# Designing a minibinder against UPF0225 protein GSU1048

The surface covered here is mixed: part of a helix that offers both charge and an aromatic ring, several strands, and loops rich in acids. It belongs to UPF0225 protein GSU1048, a bacterial protein, and the binder is a minibinder of 63 residues. Structures and outcomes alike are computed; no experiment stands behind them.

Target sequence: MTNLCPCGTGKSFGECCEPLVTGARAALTAEELMRSRYTAYTRAEIGYIHDTTHPDHRADFDEKGTREWAESSQWEGLEILATAGGGPADTEGRVEFIARYRDTGGRRTHHELAEFRKVDDAWYFTDGYGIKPQPAVSTKIGRNDPCTCGSGKKYKKCCGA
Starting binder sequence: ESDMEFLIRLIREMAKTEPPDNSFKILNRLRREYPDYDFDVIPQQLRRIWRRIQRGEDLDDLQ

On the target, the helix contributes K64, G65, E68 and W69. The strands add Y101, R108, H110 and the stretch from F125 to G130, while the loops bring D60, D62 and K132. The starting binder meets them mostly through its helices 2 and 3 and the loops beside them.

Each candidate below edits the baseline, meaning the best design so far, and replaces it only by scoring above it.

1. What happens when the candidate D38S/R51Q removes an acid from a binder loop and a positive charge from binder helix 3? Result: the pair is predicted to impair binding, so the starting design remains the baseline. In the baseline, D38 only grazes the target's K132 and P133, while R51 packs against A59 and its side chain hydrogen-bonds to that residue's backbone. Neither new side chain has a reliable modelled position. Lost charge may matter, but the two edits cannot be separated.

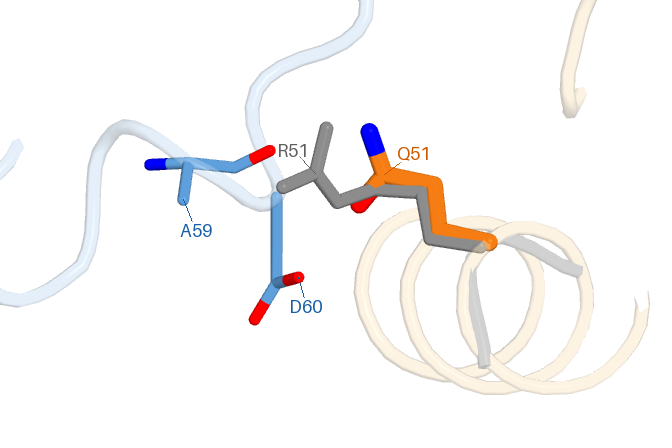
Close-up of R51Q laid onto the earlier design's pose, with the old side chain gray, the new one orange, and the target's A59 and D60 blue. Here and below, any dashes link polar atoms that lie close in one sampled model; the discussion ignores those that don't recur across predictions.

2. Can histidine replace glutamine on binder helix 3, in the candidate Q44H? Result: this edit is predicted to be harmful, and the baseline stands. Q44 packs on the target's D60 and F125, and its side chain hydrogen-bonds to D127 and to the backbone of T126. H44 cannot be placed with confidence, so its own contacts are unknown. Probably the ring is a poor substitute for glutamine's flexible amide.

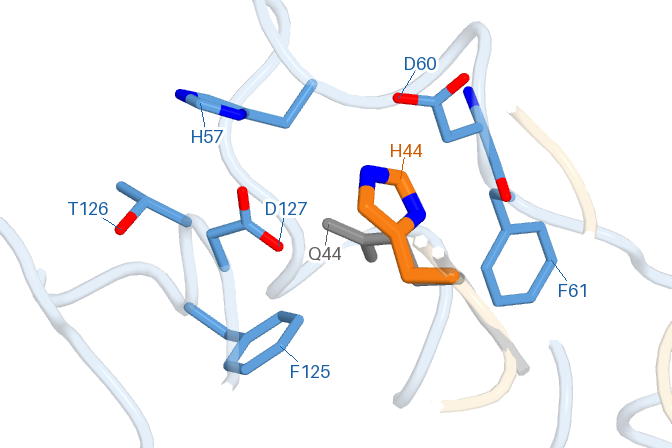
Close-up of Q44H laid onto the earlier design's pose, with the target's H57, D60, F61, F125, T126 and D127.

3. The candidate F24H/Q45L makes one position on helix 2 more polar and one on helix 3 more greasy. How does it fare? Result: it scores below the baseline, which is kept. F24 packs on the target's G65, E68 and W69; Q45 makes only slight contact with G128, Y129 and G130. The model gives no dependable placement for either replacement. Histidine's greater polarity may suit W69 less well than phenylalanine, though Q45L could share the blame.

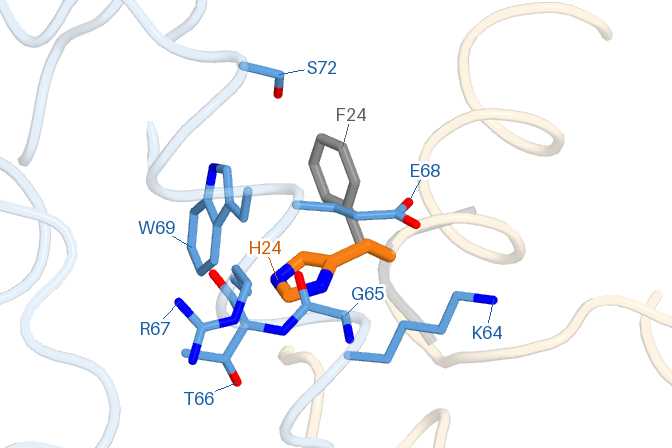
Close-up of F24H laid onto the earlier design's pose, with the target's K64, G65, T66, R67, E68, W69 and S72.

4. What does a negative charge do at the start of helix 3, in the candidate P43D? Result: P43D is predicted to impair binding, leaving the baseline unchanged. P43 packs on the target's W69, whereas D43 has no trustworthy modelled position. A likely reason is that a charged side chain is a poor match for the face of an aromatic residue.

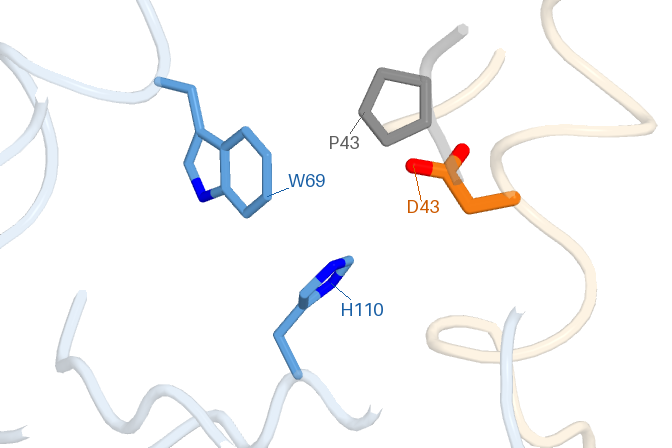
Close-up of P43D laid onto the earlier design's pose, with the target's W69 and H110.

5. Helix 2 is edited again, this time keeping the aromatic ring and adding a hydroxyl: F24Y. Does that matter? Result: it is predicted to improve binding by a large margin, and F24Y is carried into the new baseline. Y24 keeps the packing on the target's G65, E68 and W69 and gains a hydrogen bond to D103. Nearby, the binder's K25 no longer sits close to the like-charged K64. The added polar group is the probable source of the gain.

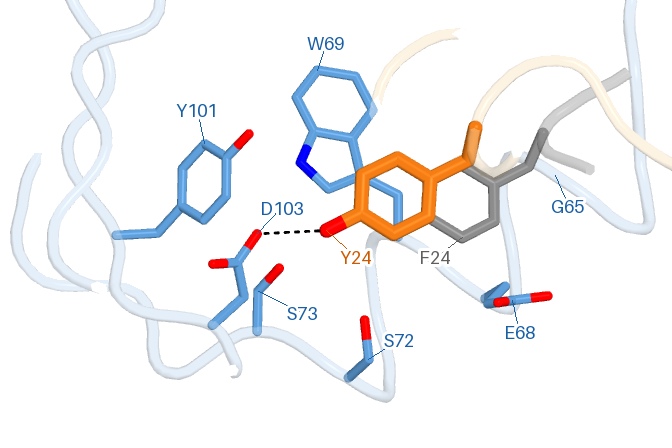
Close-up of F24Y with the target's G65, E68, W69, S72, S73, Y101 and D103.

6. At the very first residue, E1D shortens an acid without changing its charge. Is the difference felt? Result: the edit is predicted to be harmless, scoring level with the baseline, which stays as it is. Neither E1 nor D1 holds a steady contact with the target. With the charge kept and no partner to lose, little change is to be expected.

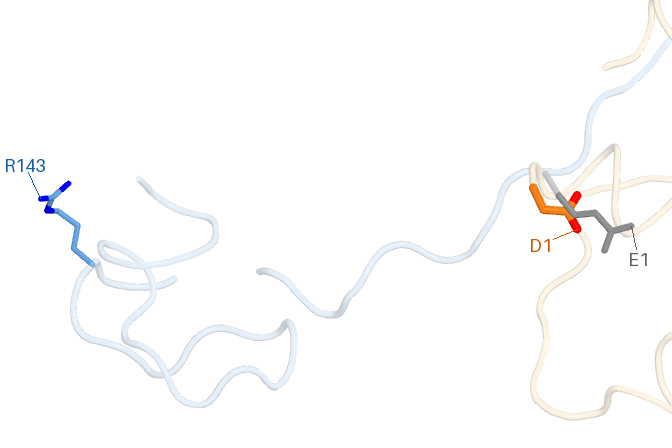
Close-up of E1D with the target's R143.

7. Would a long, positively charged side chain serve on helix 2 in place of the tyrosine, as in Y24R? Result: the candidate scores far below the baseline and is set aside. Y24 packs on the target's G65, E68 and W69 and hydrogen-bonds to D103. Although acids lie nearby, R24 has no confident placement among them. The loss of the aromatic ring beside W69 is a plausible cause.

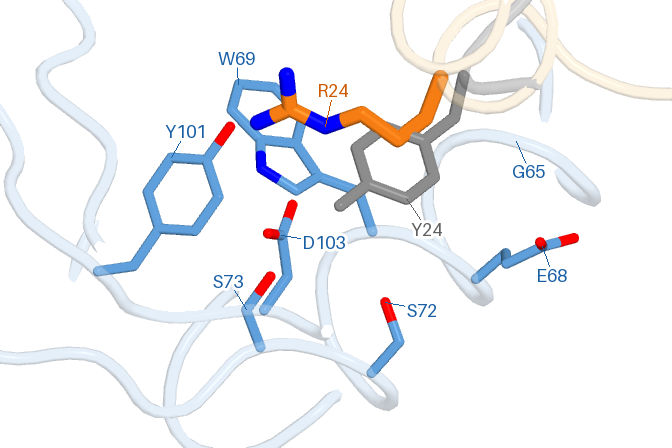
Close-up of Y24R laid onto the earlier design's pose, with the target's G65, E68, W69, S72, S73, Y101 and D103.

8. The candidate K25R/R47A swaps one basic residue for another on helix 2 and trims an arginine to alanine on helix 3. What is the net effect? Result: the pair is predicted to be helpful, a clear gain, and both edits join the baseline. R25 keeps K25's packing and salt bridge with the target's E68. A47 has only faint contact with D60 and D62, where R47 packed. These contacts do not explain the improvement, and neither edit can claim it alone.

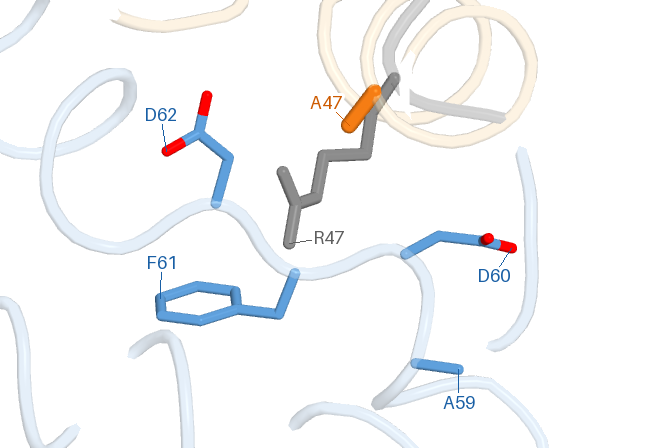
Close-up of R47A with the target's A59, D60, F61 and D62.

9. How well does a short, neutral side chain replace arginine on helix 2, in R31N? Result: N31 is predicted to impair binding, so R31 stays in the baseline. R31 hydrogen-bonds to the target's Y101 and packs on R108, despite the like charge there. N31 scarcely meets R108 and loses Y101, perhaps because it is too short. New packing elsewhere, by the binder's F6 on R143, Y34 on Y155 and Y37 on G142, does not make up the difference.

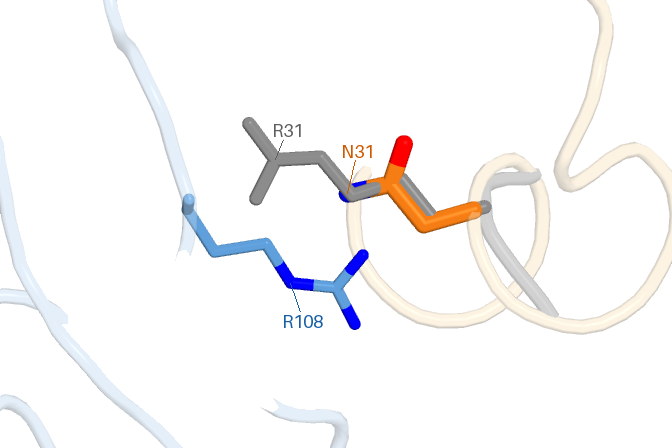
Close-up of R31N, the earlier binder laid onto the new pose, with the target's R108.

10. The candidate Y24F/R25K takes a hydroxyl from helix 2 and returns the neighboring residue to lysine. Does the design tolerate both? Result: it scores clearly below the baseline, which is retained. F24 still packs on the target's G65, E68 and W69 but lacks the hydrogen bond to D103. K25 keeps the salt bridge with E68 without the packing. On helix 3, R51 and R55 gain contacts with D60 and D62, while Q44 and R48 lose contacts with D60 and D127. Losing the hydroxyl may hurt, but the pair does not isolate it.

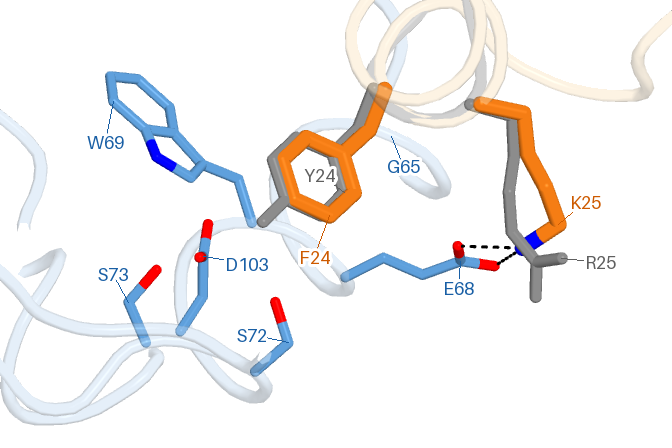
Close-up of Y24F and R25K with the target's G65, E68, W69, S72, S73 and D103.

11. What if two charged residues both become aromatic, one in the loop before helix 2 and one on that helix, as in D21Y/R31W? Result: the candidate is predicted to be strongly harmful, and the baseline is unchanged. D21's salt bridge with the target's K64 disappears, and Y21 finds no steady partner. W31 packs on Y101 and R108 but gives up R31's hydrogen bond to Y101. The binder's N22 also loses packing on K64, and Q44 its hydrogen bond to D127. Missing polar contacts probably contribute, from either edit or both.

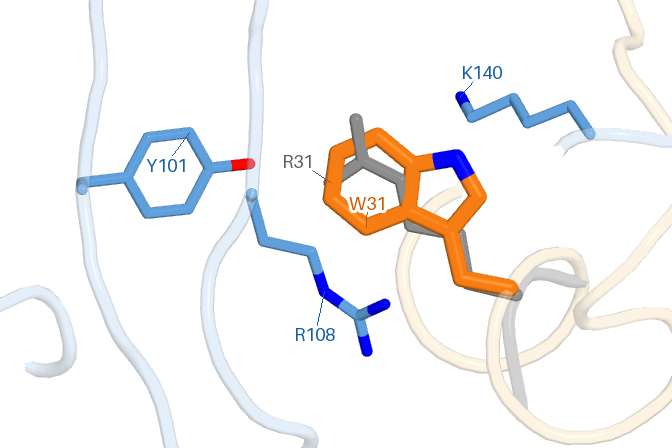
Close-up of R31W, the earlier binder laid onto the new pose, with the target's Y101, R108 and K140.

12. The start of helix 3 now receives a large aromatic side chain, in P43F. Does it suit the site? Result: P43F scores far below the baseline and is not kept. P43 packs on the target's W69, but F43 cannot be placed reliably. Being nonpolar is evidently not enough here; the extra bulk may be what the site cannot take.

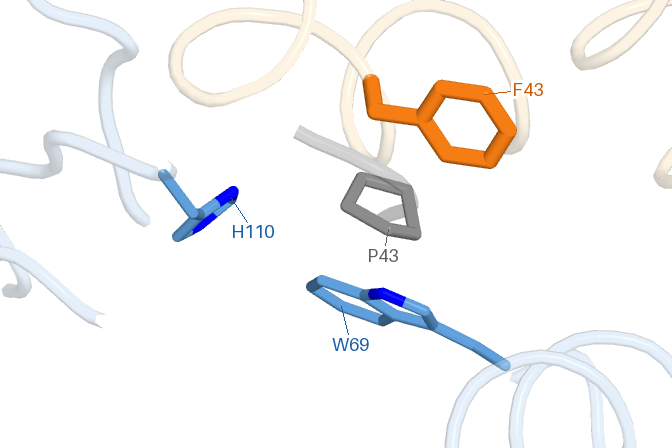
Close-up of P43F laid onto the earlier design's pose, with the target's W69 and H110.

13. On helix 2, N28Q lengthens a side chain while keeping its amide. What follows? Result: the edit is predicted to improve binding clearly, and Q28 enters the baseline. N28 only brushes the target's D103, and Q28 has no lasting contact at all. Instead the whole pose shifts. Y24 trades its hydrogen bond to D103 for packing on S72, D40 leaves the backbone of K132 for H110, and D21 loses its salt bridge with K64. This mixture does not clearly explain the gain.

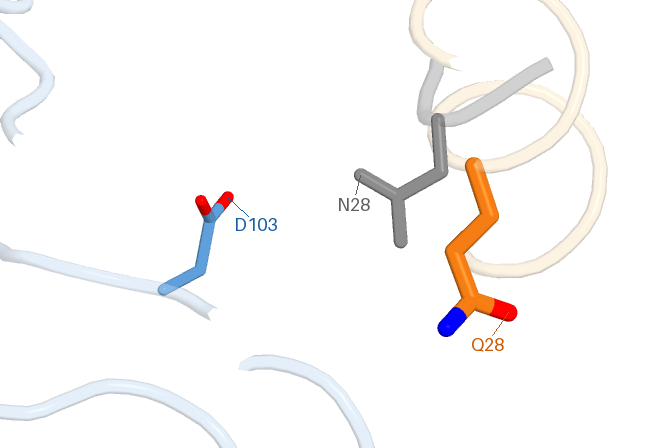
Close-up of N28Q with the target's D103.

14. The candidate N22E/P43F puts an acid in the loop before helix 2 and a phenylalanine at the start of helix 3. How does the pair score? Result: far below the baseline, which survives intact. N22 packs on the target's G65 and hydrogen-bonds to E68, while P43 packs on W69; neither replacement has a confident position. An acid near E68 could be repelled, but P43F is already harmful alone, so the share due to N22E is unknown.

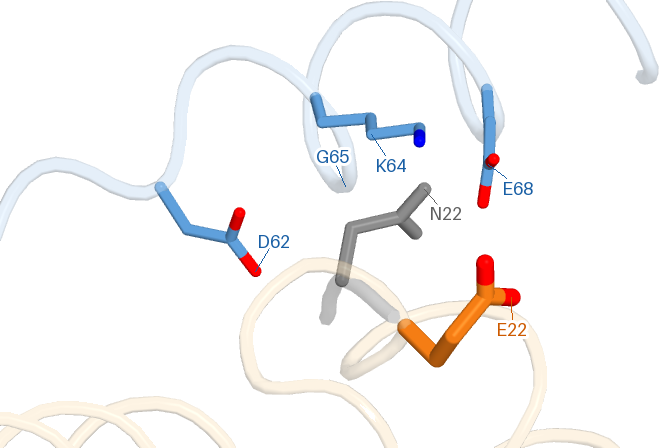
Close-up of N22E with the target's D62, K64, G65 and E68.

15. In the shifted pose, is the tyrosine hydroxyl on helix 2 still needed? Y24F tests it alone. Result: its removal is predicted to be severely harmful, and Y24 stays. F24 keeps its packing on the target's G65, E68 and W69 but loses S72. The pose moves again: D21 regains its salt bridge with K64, while S23 loses packing on D62 and D40 loses H110. The hydroxyl seems to matter even though the baseline shows no direct hydrogen bond from it.

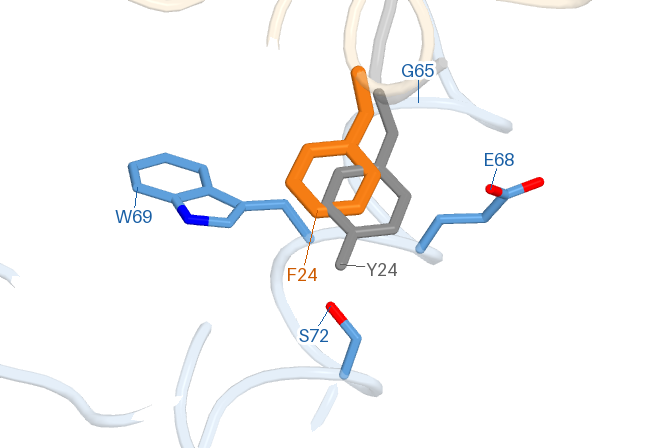
Close-up of Y24F with the target's G65, E68, W69 and S72.

16. Could the larger ring of tryptophan do better on helix 2, in Y24W? Result: W24 is predicted to impair binding, and the baseline holds. It packs on the target's G65, E68 and W69 and adds Y101, but gives up S72. D21 regains its salt bridge with K64 and I42 gains packing on E112 and G128, while D40 loses H110 and S23 loses packing on D62. Greater size without tyrosine's hydroxyl is a likely drawback.

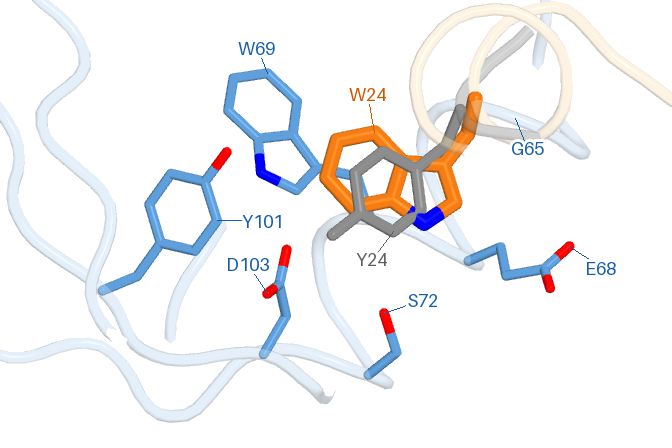
Close-up of Y24W, the earlier binder laid onto the new pose, with the target's G65, E68, W69, S72, Y101 and D103.

The best design overall therefore carries F24Y, K25R, N28Q and R47A, and scores far above the starting design.

Final binder sequence: ESDMEFLIRLIREMAKTEPPDNSYRILQRLRREYPDYDFDVIPQQLARIWRRIQRGEDLDDLQ

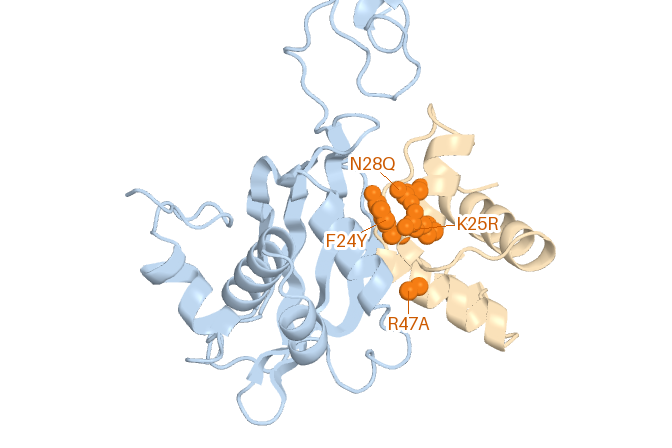
The whole final complex, with the target pale blue, the binder pale orange, and the side chains that differ from the start shown as orange spheres.

What does this target want from a binder? The predictions favor tyrosine at position 24, against the target's G65, E68 and W69. Phenylalanine keeps that packing yet scores lower, tryptophan is also worse, and arginine is much worse. An aromatic ring with a hydroxyl is the safest reading.

At position 43, beside W69, they favor the compact, nonpolar proline over either a charge or a bulky ring. At position 44, glutamine is preferred to histidine near the target's acids and strand backbone. At position 31, arginine's reach to Y101 and R108 is worth keeping: asparagine is worse, and tryptophan fails in company with D21Y.

A basic residue at position 25 suits E68, and arginine is the current choice, though its advantage over lysine was never isolated. Glutamine at position 28 helps for reasons the contacts leave open. The effects of changing D21, N22, D38, Q45, R47 or R51 remain tied to their partner edits. Position 1 seems free to vary between acids. Above all, the predictions advise against giving up tyrosine's hydroxyl at position 24 or crowding W69 from position 43.